The target is the C-type lectin lectoxin-Thr1-like protein from Siluroidei.

Target sequence: FSGADRFIRISSPYLSWTDAQAYCRSHHTDLASALNSSDNNFLFQLWNTQGDSWIGLYRDTWKWSDGTPATNLPWVPGEPDNKYGNENCASQINKVFNDYLCGTPAYFYCHTILPVREQQILRLQVKSDGSVLDPAVQSSILEQIKQKLAEKGMLENTTVTWRVQTDGNIFQKKNKDDL

Starting binder: DDDFDDDDDDDDDDYWTLLSLNGLSSAQFAYFKGDEMTDFVSDDDNKKTLTFPIADLNGKKIKVQLTTEFVR

Modelled complex:
């Protein structure tokens, strides 16, 4: 995931903060943490669709739902004022946060964490009498490269393929001027 | 340099291709980017190469050079 894809709006069921936390932990990861202004912009986009929503922010000192410290929070001007001493959870409104009674039913945001998977491109060069243009030779080369890399333990859960070039061929002949 | 080359690439030509590795973990990706590829010889501009022979279907040796350099 990147950006908006990790935030998930929940407009049903309509839950207290604590029940919304349990819901997100059961179906996703947790109530949403907004760690920077980019996250806040994505939550604003979701706010335009469903309105005021719980996020994973709560206090005895302000913390995200997972217990990590919460800093640089975009409060409504004059907030959090804890007007009645019992507004210990935060909702996202427009582009900002507001403190609310944790027992109030509301919409909420969850987030999801996905592992990062990468791609690598390696250049292969060969001096050959042209036999590398034979598909059987190409398959043999690929299998020998796979074996070499697998001996290092570097191919677990990895897909290794030739890249077909724009001319439809796998191998291209280099002119000396191109070197 | 007109008729014959004194190098060891007499009638052979240079060929190239790209190998795609997908689904790498962060550790696997860092290995291919890092200096820990001990089987590779470092060239100028911090690229690393591995040169090895392979046998074709008739047992003829073909020299292969695999380079860790990113290609667009």
């Amino acid at each position: 995931f990147s950006g908006a894809d990790r935030f998930i709006r929940i407009s049903s069921p309509y839950l207290s903060w604590t029940d919304a936390q349990a819901y997100c932990r059961s179906h996703h990861t947790d109530l949403a943490s907004a760690l920077n202004s980019s996250d806040n912009n994505f939550l604003f986009q979701l706010w335009n669709t469903q309105g005021d929503s719980w996020i994973g922010l709560y206090r005895d000192t302000w913390k995200w739902s997972d217990g990590t410290p919460a800093t640089n929070l975009p409060w409504v001007p004059g907030e959090p004022d804890n007007k009645y001493g019992n507004e210990n959870c935060a909702s996202q409104i427009n582009k900002v946060f507001n403190d609310y009674l944790c027992g109030t039913p509301a919409y909420f945001y969850c987030h999801t964490i996905l592992p990062v998977r990468e791609q690598q491109i390696l250049r292969l060069q060969v001096k050959s009498d042209g036999s590398v243009l034979d598909p059987a030779v190409q398959s043999s080369i690929l299998e020998q490269i796979k074996q070499k890399l697998a001996e290092k333990g570097m191919l677990e859960n990895t897909t290794v393929t030739w890249r077909v070039q724009t001319d439809g061929n796998i191998f291209q002949k280099k002119n000396k001027d191109d070197l | 340099d007109d008729d014959f080359d004194d190098d060891d690439d007499d009638d052979d030509d240079d060929y190239w291709t790209l190998l795609s590795l997908n689904g790498l973990s962060s550790a696997q990706f860092a290995y291919f980017k890092g200096d820990e590829m001990t089987d590779f010889v470092s060239d100028d501009d911090n690229k690393k190469t591995l040169t090895f022979p392979i046998a074709d279907l008739n047992g003829k040796k073909i020299k292969v050079q695999l380079t860790t350099e990113f290609v667009r």

All structures and binding effects here come from computation, not experiment.

## Mutant 1

What does I54→V + I62→L do to the starting binder? It is expected to enhance affinity and becomes the incumbent. The smaller V54 keeps target I141 and Q144, while L62 settles against target V126, which isoleucine only grazes. Leucine's shape may fit better, though neither change is tested alone.

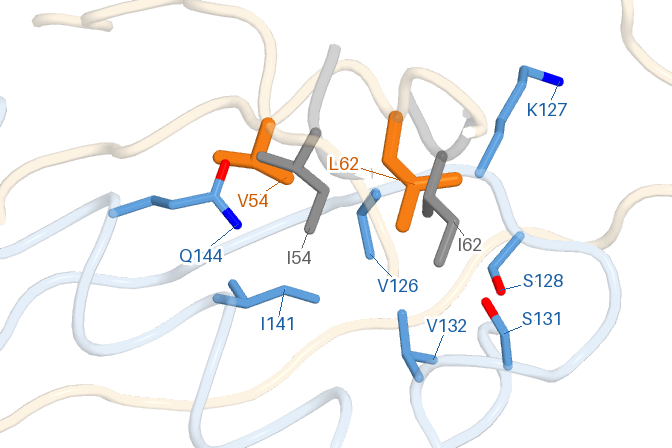
I54→V + I62→L near target V126, I141 and Q144, with old side chains gray, new ones orange and target residues blue. Here and below, any dashes link polar atoms that lie close in one sampled model; the description keeps to bonds found in a majority of the models.

## Mutant 2

How does L57→R fare? Predicted affinity falls. This binder loop residue trades contact with target A136 and V137 for a salt bridge to target D134. The charge pair probably does not repay the lost hydrophobic packing.

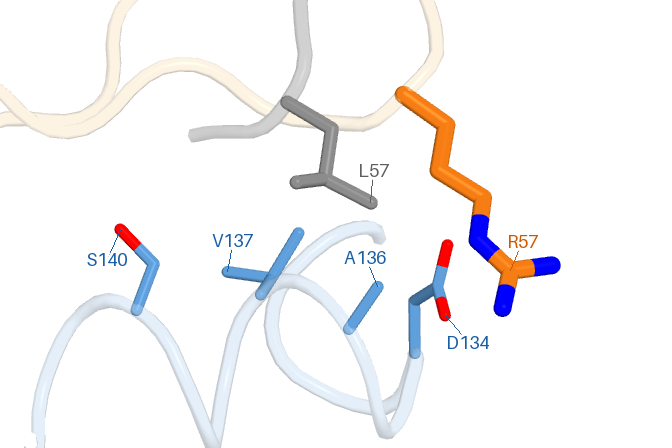
L57→R near target D134, A136 and V137.

## Mutant 3

What about D12→Y + L19→F + L24→E? It is predicted to be strongly deleterious. Binder Y12 loses a hydrogen bond to target D129. Binder F19 adds contact with target L124 and I145, but may crowd them. Binder E24 turns toward target P115 and N157, abandoning backbone pairing with target E118, which may loosen the strand's end.

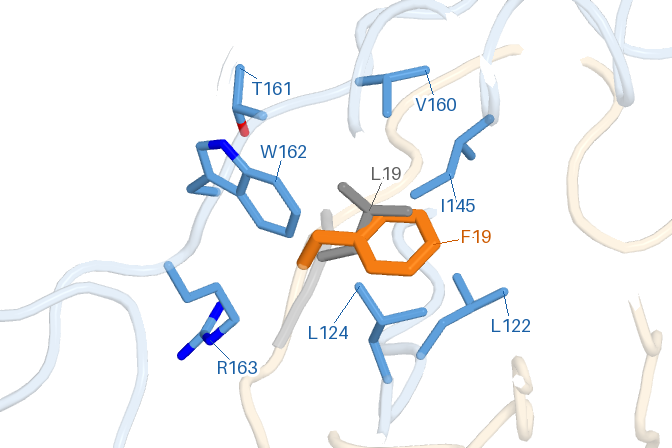
L19→F among target L122, L124, I145, V160 and W162.

## Mutant 4

What follows from D13→E + W16→E + Q65→R? Predicted affinity rises, making this the incumbent. Where tryptophan simply rests against target R123, binder E16 forms a salt bridge, and it also hydrogen-bonds to target Q125. Binder E13 loses a salt bridge to target K173, and R65 keeps its backbone bond. Charge matching at position 16 is a plausible cause, but is not isolated.

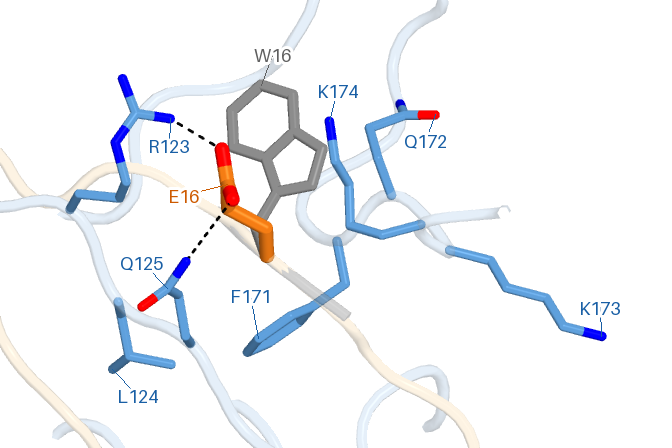
W16→E near target R123, Q125 and K174.

## Mutant 5

How does E16→D + A27→D + L62→K compare? It is expected to reduce affinity. The binder's shorter D16 forms salt bridges with target R123 and K174 but loses the Q125 hydrogen bond. Binder K62 still touches hydrophobic target V126, now bringing a charge nearby. Either could be costly; position 27 has no lasting target contact before or after.

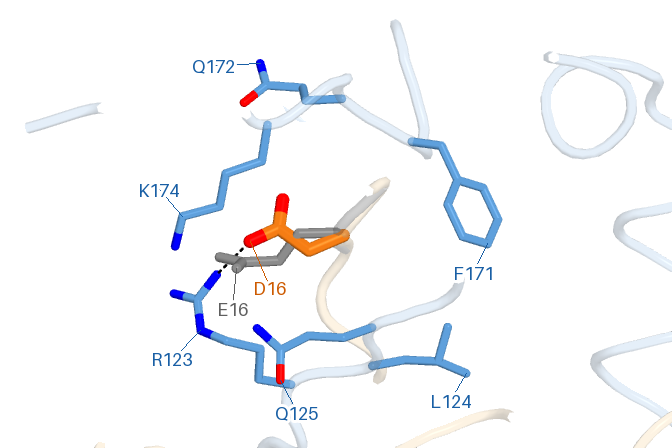
E16→D near target R123, Q125 and K174.

## Mutant 6

What happens with L24→M + R65→P? Predicted affinity falls sharply. Proline has no amide hydrogen, and binder position 65 loses its backbone bond to target Q125. Binder M24 reaches target M154 but no longer pairs with target E118. Weaker pairing on both binder strands may explain the drop.

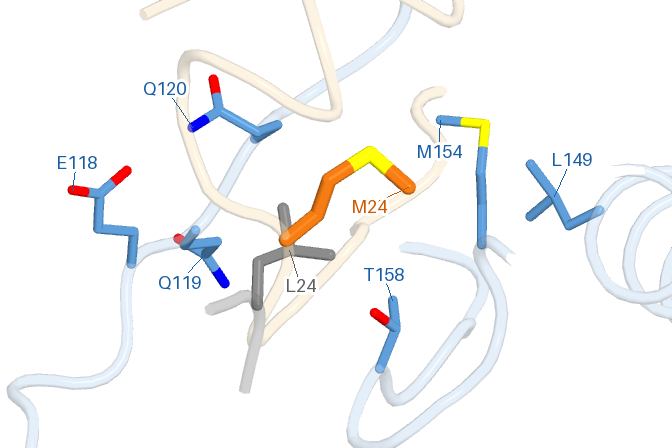
L24→M near target E118, Q120, M154 and T158.

## Mutant 7

Where does T17→A + L18→D + L24→E lead? The combination is predicted to be deleterious. Binder A17 keeps its backbone pairing but loses a hydrogen bond to target I170, while binder D18 gains a salt bridge to target R123. Binder E24 again leaves target E118, Q120 and T158, making it a likely source of the cost.

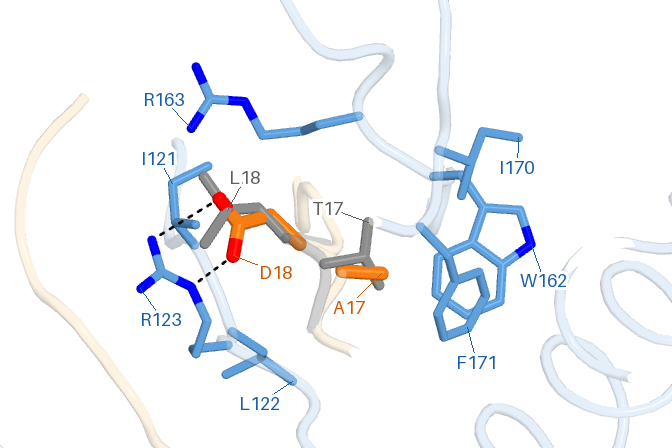
T17→A + L18→D near target I121, R123, W162 and I170.

## Mutant 8

What is the effect of Y15→R + L18→S + L66→A? It is expected to reduce affinity greatly. Binder R15 retains backbone pairing but loses the ring's contacts, including target V132, L133 and F171. Binder S18 gives up packing against target I121 and R163, and binder A66 touches target L122 instead of L124. Lost nonpolar contact probably matters.

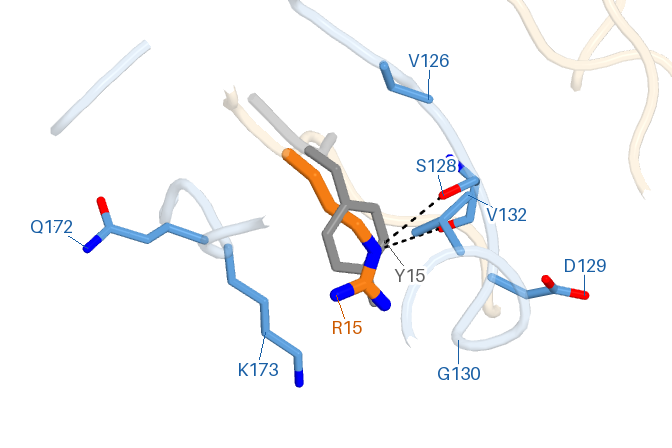
Y15→R near target V126, S128, V132 and K173.

## Mutant 9

And Y15→K + T17→I? Predicted affinity falls steeply. The binder cannot be placed reliably, so its new contacts are unknown. Lysine removes the ring that lies against target V132, L133 and F171, and isoleucine adds bulk near target W162; either might disrupt the fit.

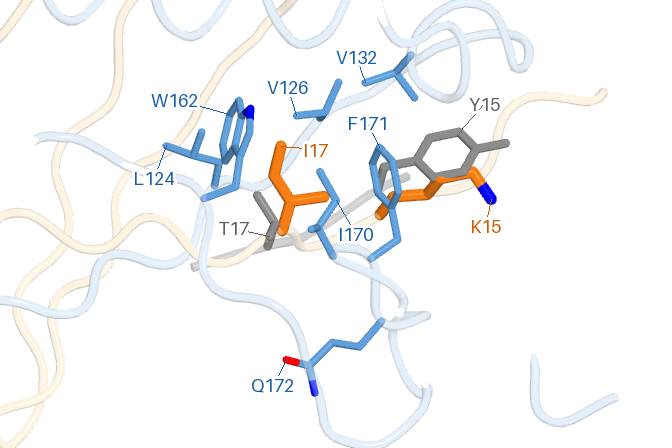
Y15→K + T17→I with target V126, V132, W162 and F171.

## Mutant 10

What comes of D14→N? It is predicted to be neutral, and the incumbent stays. Binder N14 loses the salt bridge to target K127 but still touches it and keeps its backbone bond to target K174. That charge pair appears dispensable.

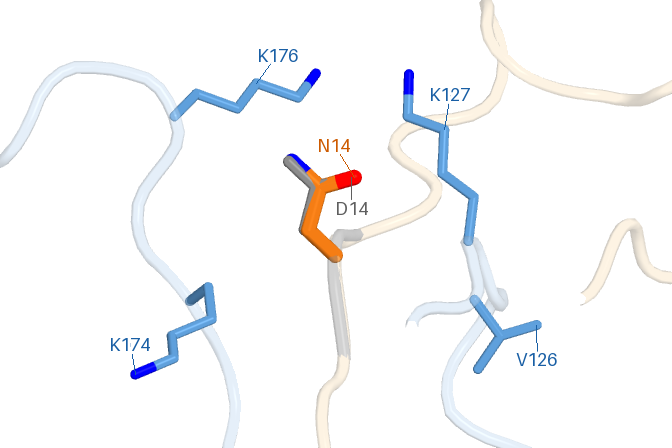
D14→N near target K127 and K174.

## Mutant 11

How does the binder respond to L21→A? The change is expected to reduce affinity. Alanine keeps the backbone bond to target Q120 and contact with L122, but no longer reaches target V160. Binder L24 also loses its packing, suggesting that leucine at 21 supports this stretch of strand.

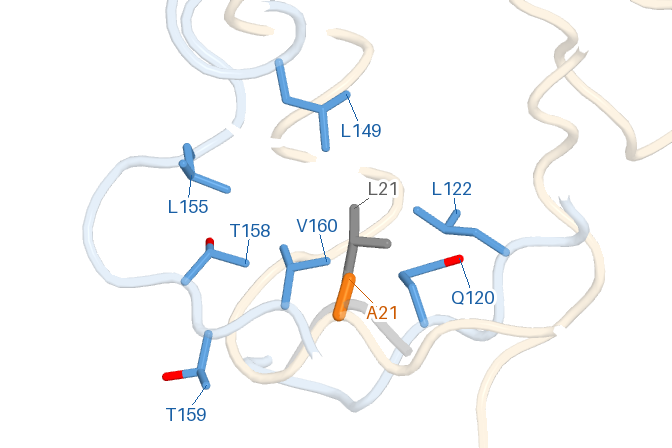
L21→A near target Q120, L122 and V160.

## Mutant 12

What does L18→K + L19→Y + F32→H bring? It is predicted to be highly deleterious, with no dependable bound structure to explain why. In the incumbent, these binder residues meet target I121, W162 and M154, respectively. More polar replacements may suit those hydrophobic partners poorly.

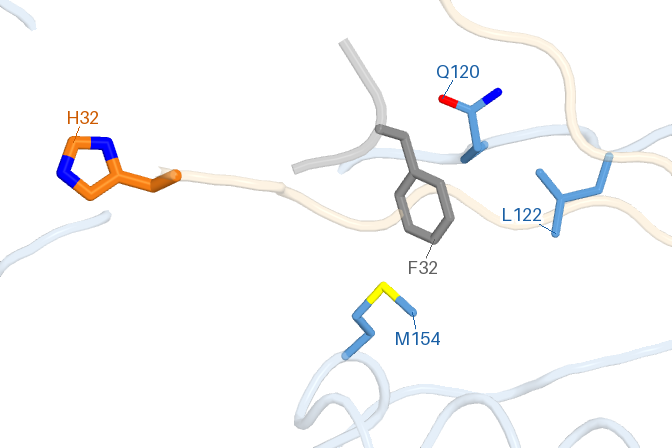
F32→H, with the mutant laid onto the incumbent's pose, near target Q120, L122 and M154.

## Mutant 13

What does T17→A do alone? It is predicted to be beneficial and gives the new incumbent. Binder A17 keeps its backbone bond to target L124 and contacts with target W162, I170 and F171, while losing L124 packing and the I170 hydrogen bond. These contacts do not explain the gain; perhaps a smaller residue fits more easily. The result suggests that mutant 7 suffers from its other changes.

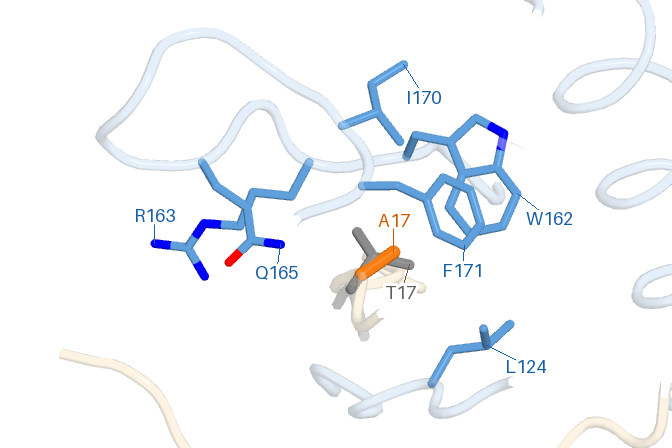
T17→A near target L124, W162, I170 and F171.

## Mutant 14

How about D11→Y + D39→Q + R65→T? Predicted affinity falls. Binder position 11 has no persistent target contact either way, and T65 preserves the backbone bond to target Q125. Binder Q39 loses the salt bridge to target K152, a plausible cost, although binder Q28 and F32 also lose packing.

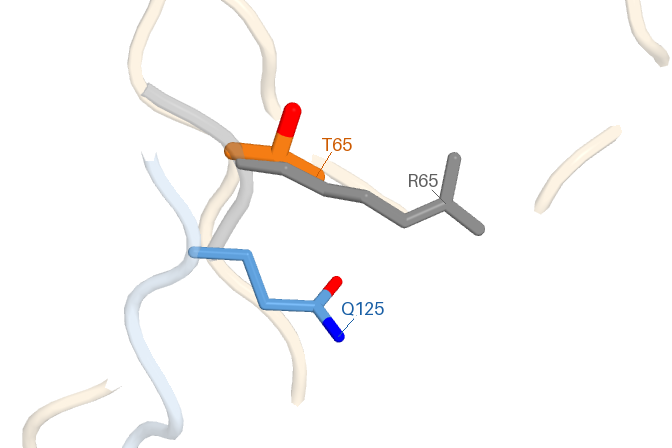
R65→T beside target Q125.

## Mutant 15

What results from L19→H? It is expected to reduce affinity severely. Binder H19 keeps its backbone bond to target L122 and sits among target L124, I145, V160 and W162. Burying a polar ring in this hydrophobic pocket is probably expensive, however well it fills the space.

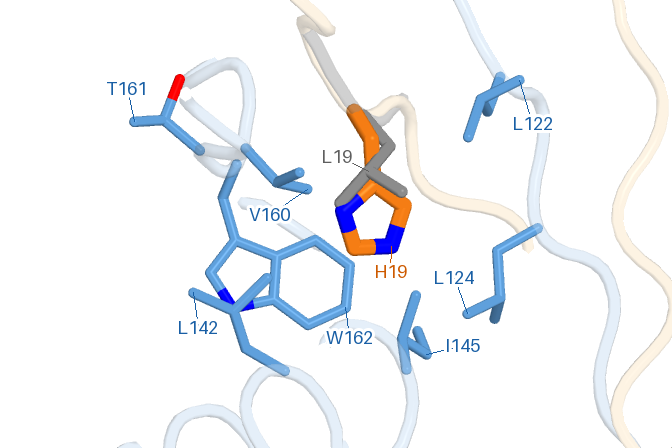
L19→H among target L122, L124, I145, V160 and W162.

## Mutant 16

How does L24→R + Q28→I turn out? The pair is predicted to be deleterious. Binder R24 loses leucine's packing and its pairing with target E118, only brushing target N157. Binder I28 still touches target M154 but cannot make glutamine's hydrogen bonds to the M154 and E156 backbone. Both losses may contribute.

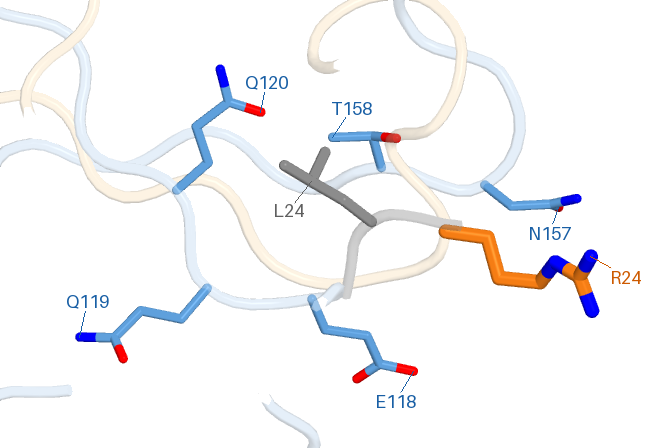
L24→R near target E118, Q120, N157 and T158.

## What the predictions favor

The best design is mutant 13, carrying D13→E + W16→E + T17→A + I54→V + I62→L + Q65→R. Its predicted affinity is far above the starting binder's, and its interface is modelled with confidence.

Final binder: DDDFDDDDDDDDEDYEALLSLNGLSSAQFAYFKGDEMTDFVSDDDNKKTLTFPVADLNGKKLKVRLTTEFVR

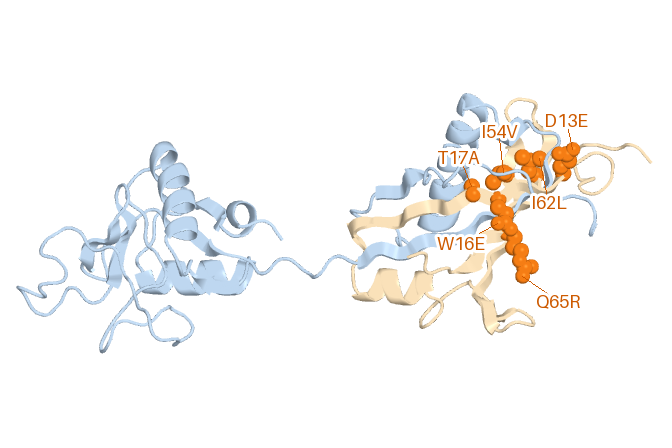
The final complex, with the target pale blue, the binder pale orange and side chains that differ from the start as orange spheres.

The predictions favor a binder whose strands, around positions 13–24 and 65–67, pair with the target's backbone. On the first, they prefer aromatic Y15, small A17, and leucine at 19, 21 and 24. Single changes support the choices at 17, 19 and 21; those at 15 and 24 rest on combinations.

Elsewhere, they favor hydrophobic binder L57 against target A136 and V137. With less certainty, they support nonpolar binder L18, F32, V54 and L62, acidic binder E16 and D39 facing target R123 and K152, and binder Q28 as a hydrogen-bond donor. The charge at binder position 14 appears optional.

Binder changes to avoid are histidine at 19, shortening at 21 and arginine at 57. Mutants with charged residues at 15 or 24, large rings at 19 or proline at 65 also lose predicted affinity, though always alongside other changes.